The surface covered by this nanobody was made of strands and adjoining loops of a DUF4307 domain-containing protein from Actinomycetota, and it mixed hydrophobic side chains, charged groups and exposed backbone.

Target: MSDEFSYNQRYGIRRRRGWVAPAIFFAITGTTWLVWTGLHHSNPPIRYSLISYSITSEQEISLRYSVVRQDKDASIICVLIARDFDKNVVGQINDEIGPGLASFERTTAVKSRGPAVNADVISCRLK

Starting nanobody: QVQLQESGGGLVQAGGSLRLSCAASGNFYRDNPMGWYRQAPGKEREFVAAITYRGKTDYADSVKGRFTISRDNAKNTVYLQMNSLKPEDTAVYYCASQGLSYWGQGTQVTVSS

Predicted starting complex, target first:
Amino acid sequence: MSDEFSYNQRYGIRRRRGWVAPAIFFAITGTTWLVWTGLHHSNPPIRYSLISYSITSEQEISLRYSVVRQDKDASIICVLIARDFDKNVVGQINDEIGPGLASFERTTAVKSRGPAVNADVISCRLK
Amino acid sequence: QVQLQESGGGLVQAGGSLRLSCAASGNFYRDNPMGWYRQAPGKEREFVAAITYRGKTDYADSVKGRFTISRDNAKNTVYLQMNSLKPEDTAVYYCASQGLSYWGQGTQVTVSS
């Protein structure tokens, strides 16, 4: 008789507390992973943005853009395009940027097959 | 597009000094950082120094305190003053904008013991 009563008390308490321990562990582990993932996602290794462009001729458009990189010792490649009035790509270059300054702006020309009205930097990646 | 003419390379004794020059022409000299890179035989090209139009500089750790980059914007020319040269500095030195789509043929620097 005493074993059954003692068992029921211990079993009931352990069932409730048994769930709490793994739940706390999962919550701490999951929160830690989310914090690390969120911090990593909010700091991309390369940031770039278009500053301006200027049409220099019927076969050329110049483009100015900014780059900020976490690893200034790694080379990167930025893809630059020129578009015509119909939004067709009429020029594209791969602009390789060597090690050096971590934050800078640069200007380069994109040659085009026809009159370009627009230019953009569409990606930058590690080489 | 920037056209680059390097000069000033040669043979020098260890502990000596040498000044490299890079005359730049073209539309984007003012708008782009300029720099020096070097490549020893059988090795990858490595960064040496860079300078912006306004004079902000950066150096590779291996040359800090020995090399000084400067620019004369009136002459569109970038200089690399190399002091306390070591045999390890032997390489072909290239002037480039930080966009590496074009650079010159380079100038040979040889440091002998």

Numbering ran sequentially along each chain, with no antibody scheme. All structures and outcomes here were predicted by a model, and none was measured in the laboratory. Each mutant was built on and compared with the template, the best design so far.

## Mutant 1: P33L, G99Y

In the binder, CDR1 Pro33 rested against target Leu101 and Phe104, while CDR3 Gly99 grazed target Glu96, Ile97 and Arg106. Replacing both was predicted to be strongly deleterious. No reliable pose emerged; either larger side chain may have crowded the interface.

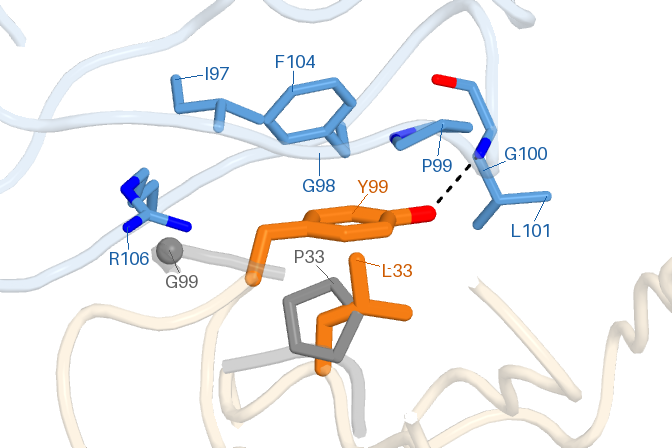
P33L and G99Y near target Ile97 to Leu101, Phe104 and Arg106, with old side chains gray, new ones orange and target residues blue. Here and below, any dashes link polar atoms that lie close in one sampled model; only those that persist from model to model count as bonds in the text.

## Mutant 2: F28L, G99F

Binder Phe28, in CDR1, had no lasting contact, and Gly99 only light ones. This mutant was inferior by the score. Leu28 remained unengaged, while Phe99 lay against target Ile97, Gly98, Gly100, Leu101 and Phe104 and formed a backbone hydrogen bond with Gly98. However, binder Gln98 and Leu100 lost their backbone bonds to target Gly98 and Glu96, suggesting that the ring displaced CDR3.

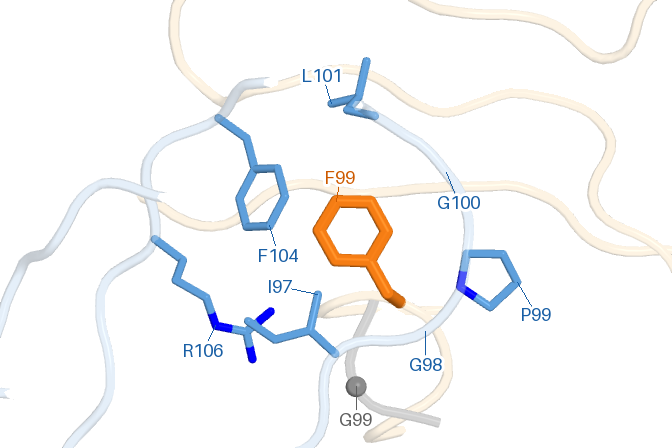
G99F near target Ile97 to Leu101, Phe104 and Arg106, with the old binder laid onto the new pose.

## Mutant 3: F28W, P33A

The binder's unengaged Phe28 was enlarged, and Pro33, which met target Leu101 and Phe104, was trimmed. The result was far inferior, without a dependable pose. Since alanine is small, proline's shape and rigidity may have mattered, although Trp28 could also have been responsible.

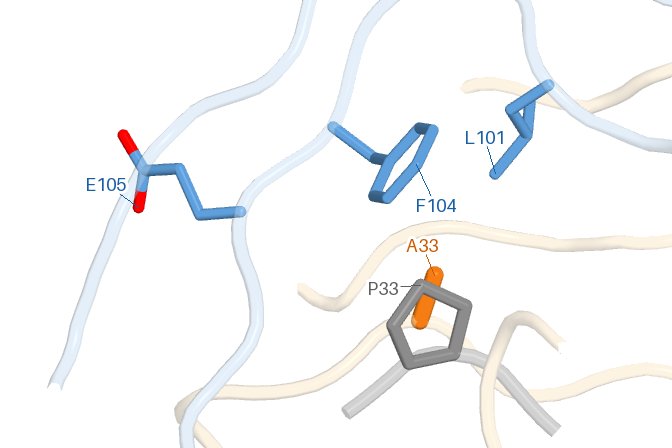
P33A beside target Leu101, Phe104 and Glu105.

## Mutant 4: N32Q, P33R

Binder Asn32 hydrogen-bonded to the backbone of target Thr107, next to Pro33 on its hydrophobic patch. The pair of replacements was predicted to be highly deleterious, and the complex could not be modelled with confidence. Glutamine may have overreached the bond, and charged arginine would be expected to suit the patch poorly.

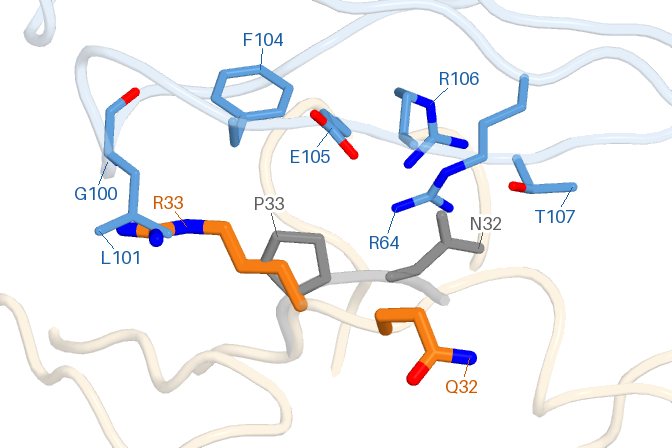
N32Q and P33R laid onto the earlier pose, near target Arg64, Leu101 and Phe104 to Thr107.

## Mutant 5: P33M, G99L

Binder Pro33, against target Leu101 and Phe104, and the lightly engaged Gly99 both received flexible hydrophobic side chains. By the score, this fell far below the template. No trustworthy pose appeared, so hydrophobicity alone seemed insufficient, though the two effects could not be separated.

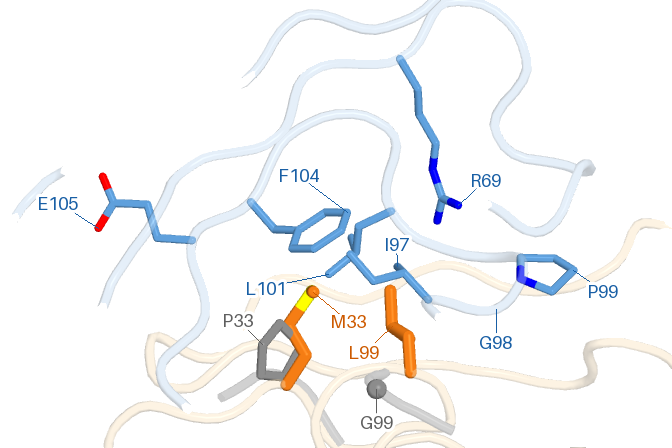
P33M and G99L laid onto the earlier pose, near target Ile97 to Pro99, Leu101 and Phe104.

## Mutant 6: T52D, S97Q

Binder Thr52, in CDR2, leaned on target Leu101, and CDR3 Ser97 brushed target Arg106. These replacements were predicted to be beneficial and entered the template. Asp52 and Gln97 made much the same contacts as their predecessors, leaving the gain unexplained.

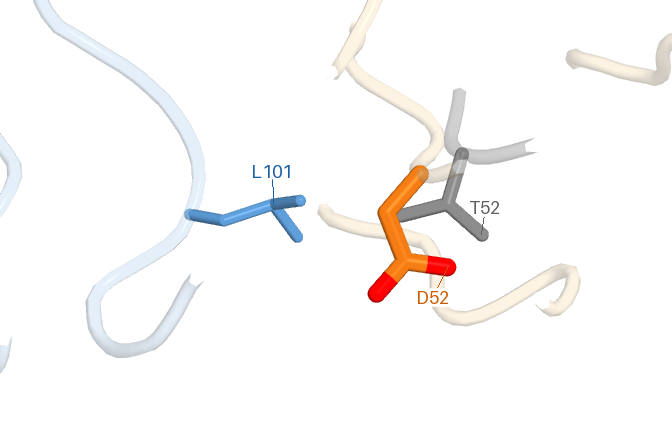
T52D beside target Leu101.

## Mutant 7: D31E, D52N, D58N

Binder Asp31 had a backbone hydrogen bond to target Arg64, Asp52 touched target Leu101, and Asp58 formed a salt bridge with target Lys72. The combination was predicted to be neutral, and the template stayed. Glu31 gained a salt bridge with Arg64 and Asn52 kept its contact, while Asn58 traded its bridge for a hydrogen bond to target Gly100's backbone. Gains and losses may have cancelled.

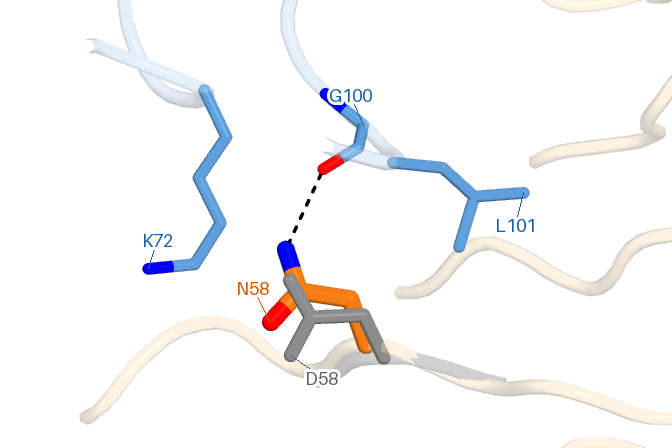
D58N near target Lys72, Gly100 and Leu101.

## Mutant 8: N32D, Y53F

Binder Asn32 lay against target Arg106 and Thr107, bonding to the latter's backbone; CDR2 Tyr53 had no persistent partner. The mutant proved inferior by the score. Asp32 kept those contacts and added a salt bridge with target Arg64, which Phe53 skimmed. Binder Phe28, which in this template touched target Thr107 to Ala109, gave way to Tyr29, but that also happened in the neutral mutant 7. The contacts offered no clear cause.

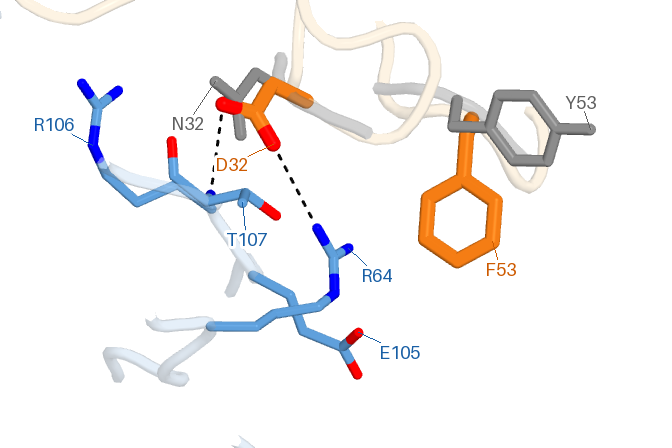
N32D and Y53F near target Arg64 and Glu105 to Thr107.

## Mutant 9: F28Y, N32F, L100N

Binder Phe28 covered target Ser62 and Thr107 to Ala109, Asn32 bonded to Thr107, and Leu100 sat against target Glu96 and Gly98. A strongly deleterious effect was predicted, with no credible pose. Phenylalanine cannot make asparagine's side-chain hydrogen bond, one plausible cause among three replacements.

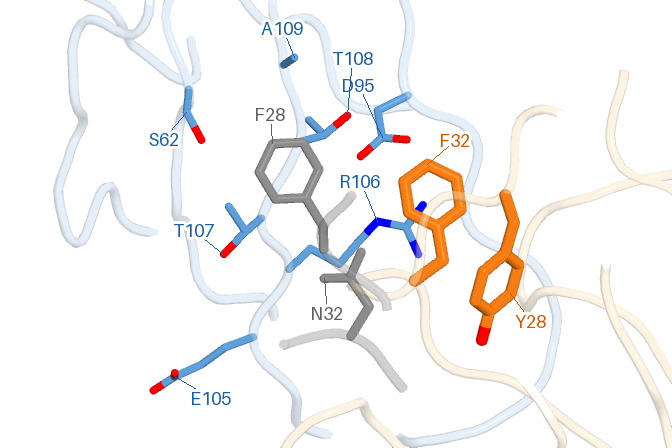
F28Y and N32F near target Ser62 and Glu105 to Ala109.

## Mutant 10: D52I, G99R

Binder Asp52 contacted target Leu101, and Gly99 lay just within reach of target Glu96 and Arg106. This mutant was far inferior and lacked a reliable pose. Isoleucine's part was unknown, but every mutant enlarging Gly99 had fared worse, suggesting that a side chain there disturbed CDR3.

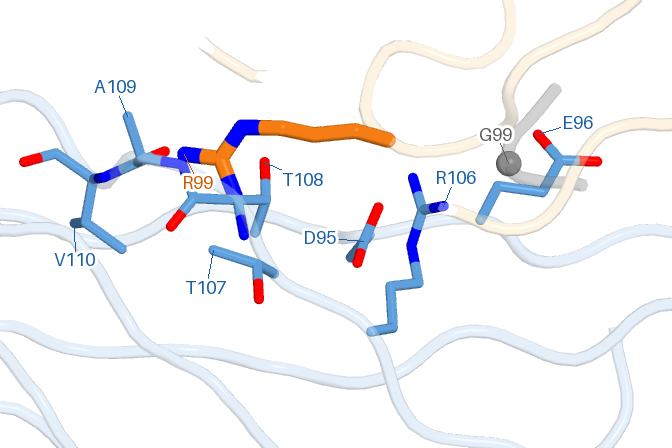
G99R laid onto the earlier pose, near target Asp95, Glu96 and Arg106 to Val110.

## Mutant 11: Y53F, K56D

In binder CDR2, Tyr53 had no stable contact, and Lys56 grazed target Leu101 and Ser103. The pair was superior by the score and became the template. Phe53 brushed target Arg64 and Glu105, and Asp56 only Leu101. Binder Asn32 gained a hydrogen bond to Arg64, which may have helped, and Tyr29 displaced Phe28 on target Thr107 and Thr108. Because Y53F also appeared in mutant 8, the accompanying replacement seemed to matter.

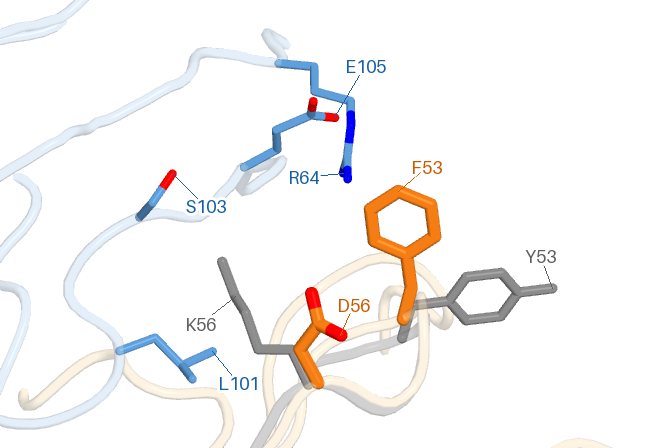
Y53F and K56D near target Arg64, Leu101, Ser103 and Glu105.

## Mutant 12: R30G, D56K, T57H

Binder Arg30, in CDR1, had no regular partner, while Asp56 and Thr57 only skimmed target Leu101. Together the replacements were predicted to be beneficial, and all were carried forward. Gly30 stayed free and His57 remained marginal, but the restored Lys56 hydrogen-bonded to the backbone of target Ser103. That bond may have contributed, though lysine had not formed it earlier. Its return also cast doubt on Asp56 as the source of the previous gain.

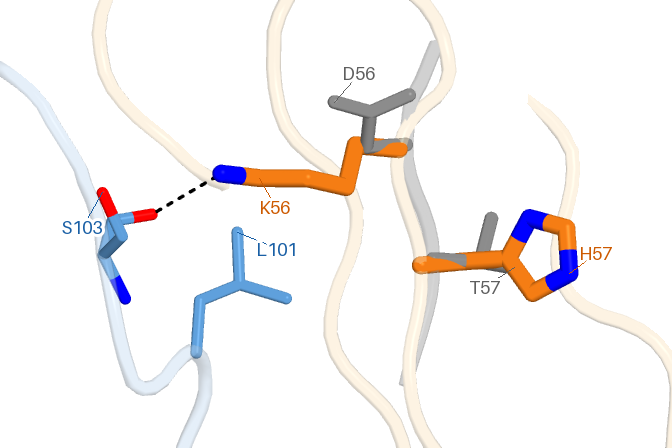
D56K and T57H near target Leu101 and Ser103.

## Mutant 13: Y29S, D58S, Y59V

Binder Tyr29 rested on target Thr107 and Thr108, Asp58 paired with target Lys72, and Tyr59 brushed that lysine. The score placed this mutant below the template. Ser29 hardly reached Thr107, Ser58 touched target Leu101 instead of Lys72, and Val59 remained peripheral. Binder Asp31 and Gln97 also lost backbone hydrogen bonds to target Arg64 and Arg106. Removing both an aromatic contact and a salt bridge probably loosened the fit.

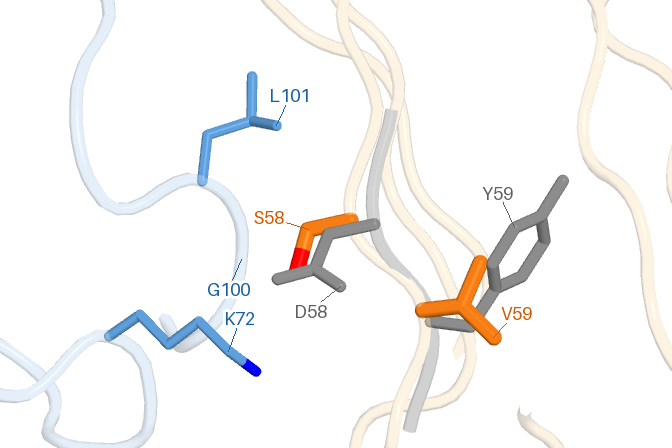
D58S and Y59V near target Lys72, Gly100 and Leu101.

## Mutant 14: H57A, D58P

Binder His57 lightly touched target Leu101, beside Asp58 and its bridge to target Lys72. The change was predicted to be deleterious. Ala57 lost contact, Pro58 met Leu101, and binder Lys56 lost its bond to target Ser103. Proline may have distorted CDR2, besides lacking the polar group that let Asn58 make a substitute bond.

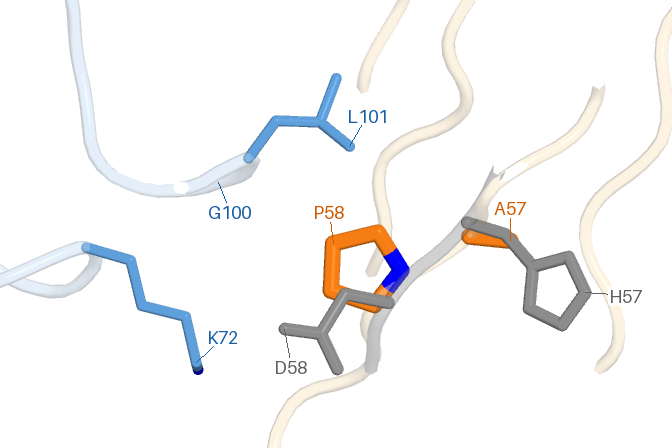
H57A and D58P near target Lys72, Gly100 and Leu101.

## Mutant 15: A50W, K56N

Binder Ala50, in CDR2, sat against target Leu101, and Lys56 bonded to target Ser103. The mutant was far inferior by the score. Trp50 contacted target Gly100 and Leu101 and hydrogen-bonded to the backbone of Pro99, but Asn56 lost the Ser103 bond, and binder Gln98 left target Ile97. Since the short Asp56 had been tolerated, tryptophan's bulk was the likelier cause.

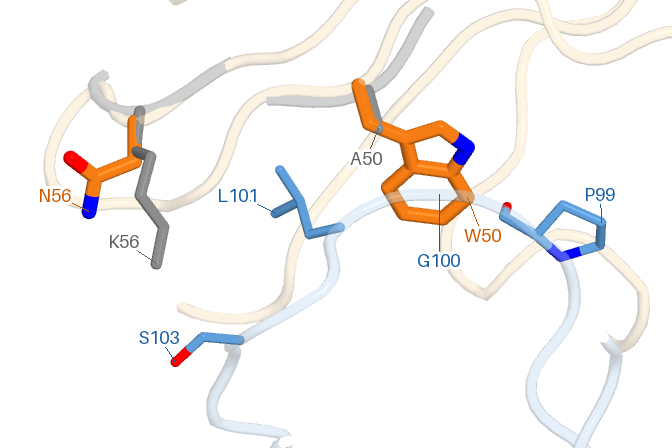
A50W and K56N near target Pro99 to Leu101 and Ser103.

## Mutant 16: Q97S, L100P

Binder Gln97 had a backbone hydrogen bond to target Arg106, and Leu100 touched target Gly98. The predicted effect was neutral, so the template was retained. Ser97 only grazed Arg106, Pro100 met target Glu96, and binder Pro33 lost contact with target Leu101. Both positions seemed tolerant, although opposing effects could have cancelled.

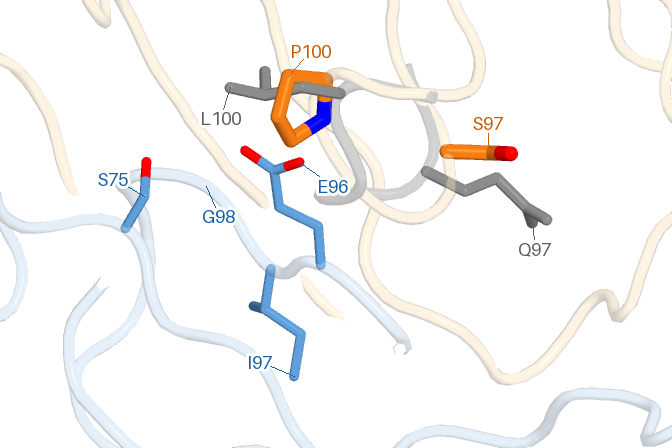
Q97S and L100P near target Ser75 and Glu96 to Gly98.

## What the target wanted

The best design was mutant 12, carrying R30G, T52D, Y53F, T57H and S97Q. It was far superior to the start by the score, with a moderately confident predicted interface.

Final nanobody: QVQLQESGGGLVQAGGSLRLSCAASGNFYGDNPMGWYRQAPGKEREFVAAIDFRGKHDYADSVKGRFTISRDNAKNTVYLQMNSLKPEDTAVYYCAQQGLSYWGQGTQVTVSS

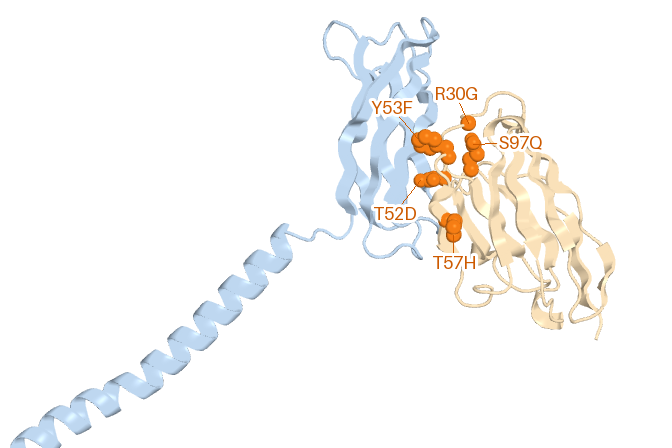
The final complex, with the target pale blue, the binder pale orange and side chains differing from the start as orange spheres.

The predictions favored a close fit around target Pro99 to Phe104, made by binder Pro33, a small Ala50, Asp52 and the framework aromatics Tyr37 and Phe47. They favored bonds to the target's backbone, from binder Asn32 to Thr107, Lys56 to Ser103 and Gln98 to Gly98, with glycine kept at binder position 99. Around this core, binder Tyr29 covered target Thr107 and Thr108, while binder Arg54 and Asp58 complemented target Glu105 and Lys72; neutral but polar asparagine also appeared acceptable at 58.

The predictions disfavored replacing binder Pro33 or Asn32, adding bulk at 50 or 99, and putting serine or proline at 58. These lessons remained inferences, because every mutant combined several replacements.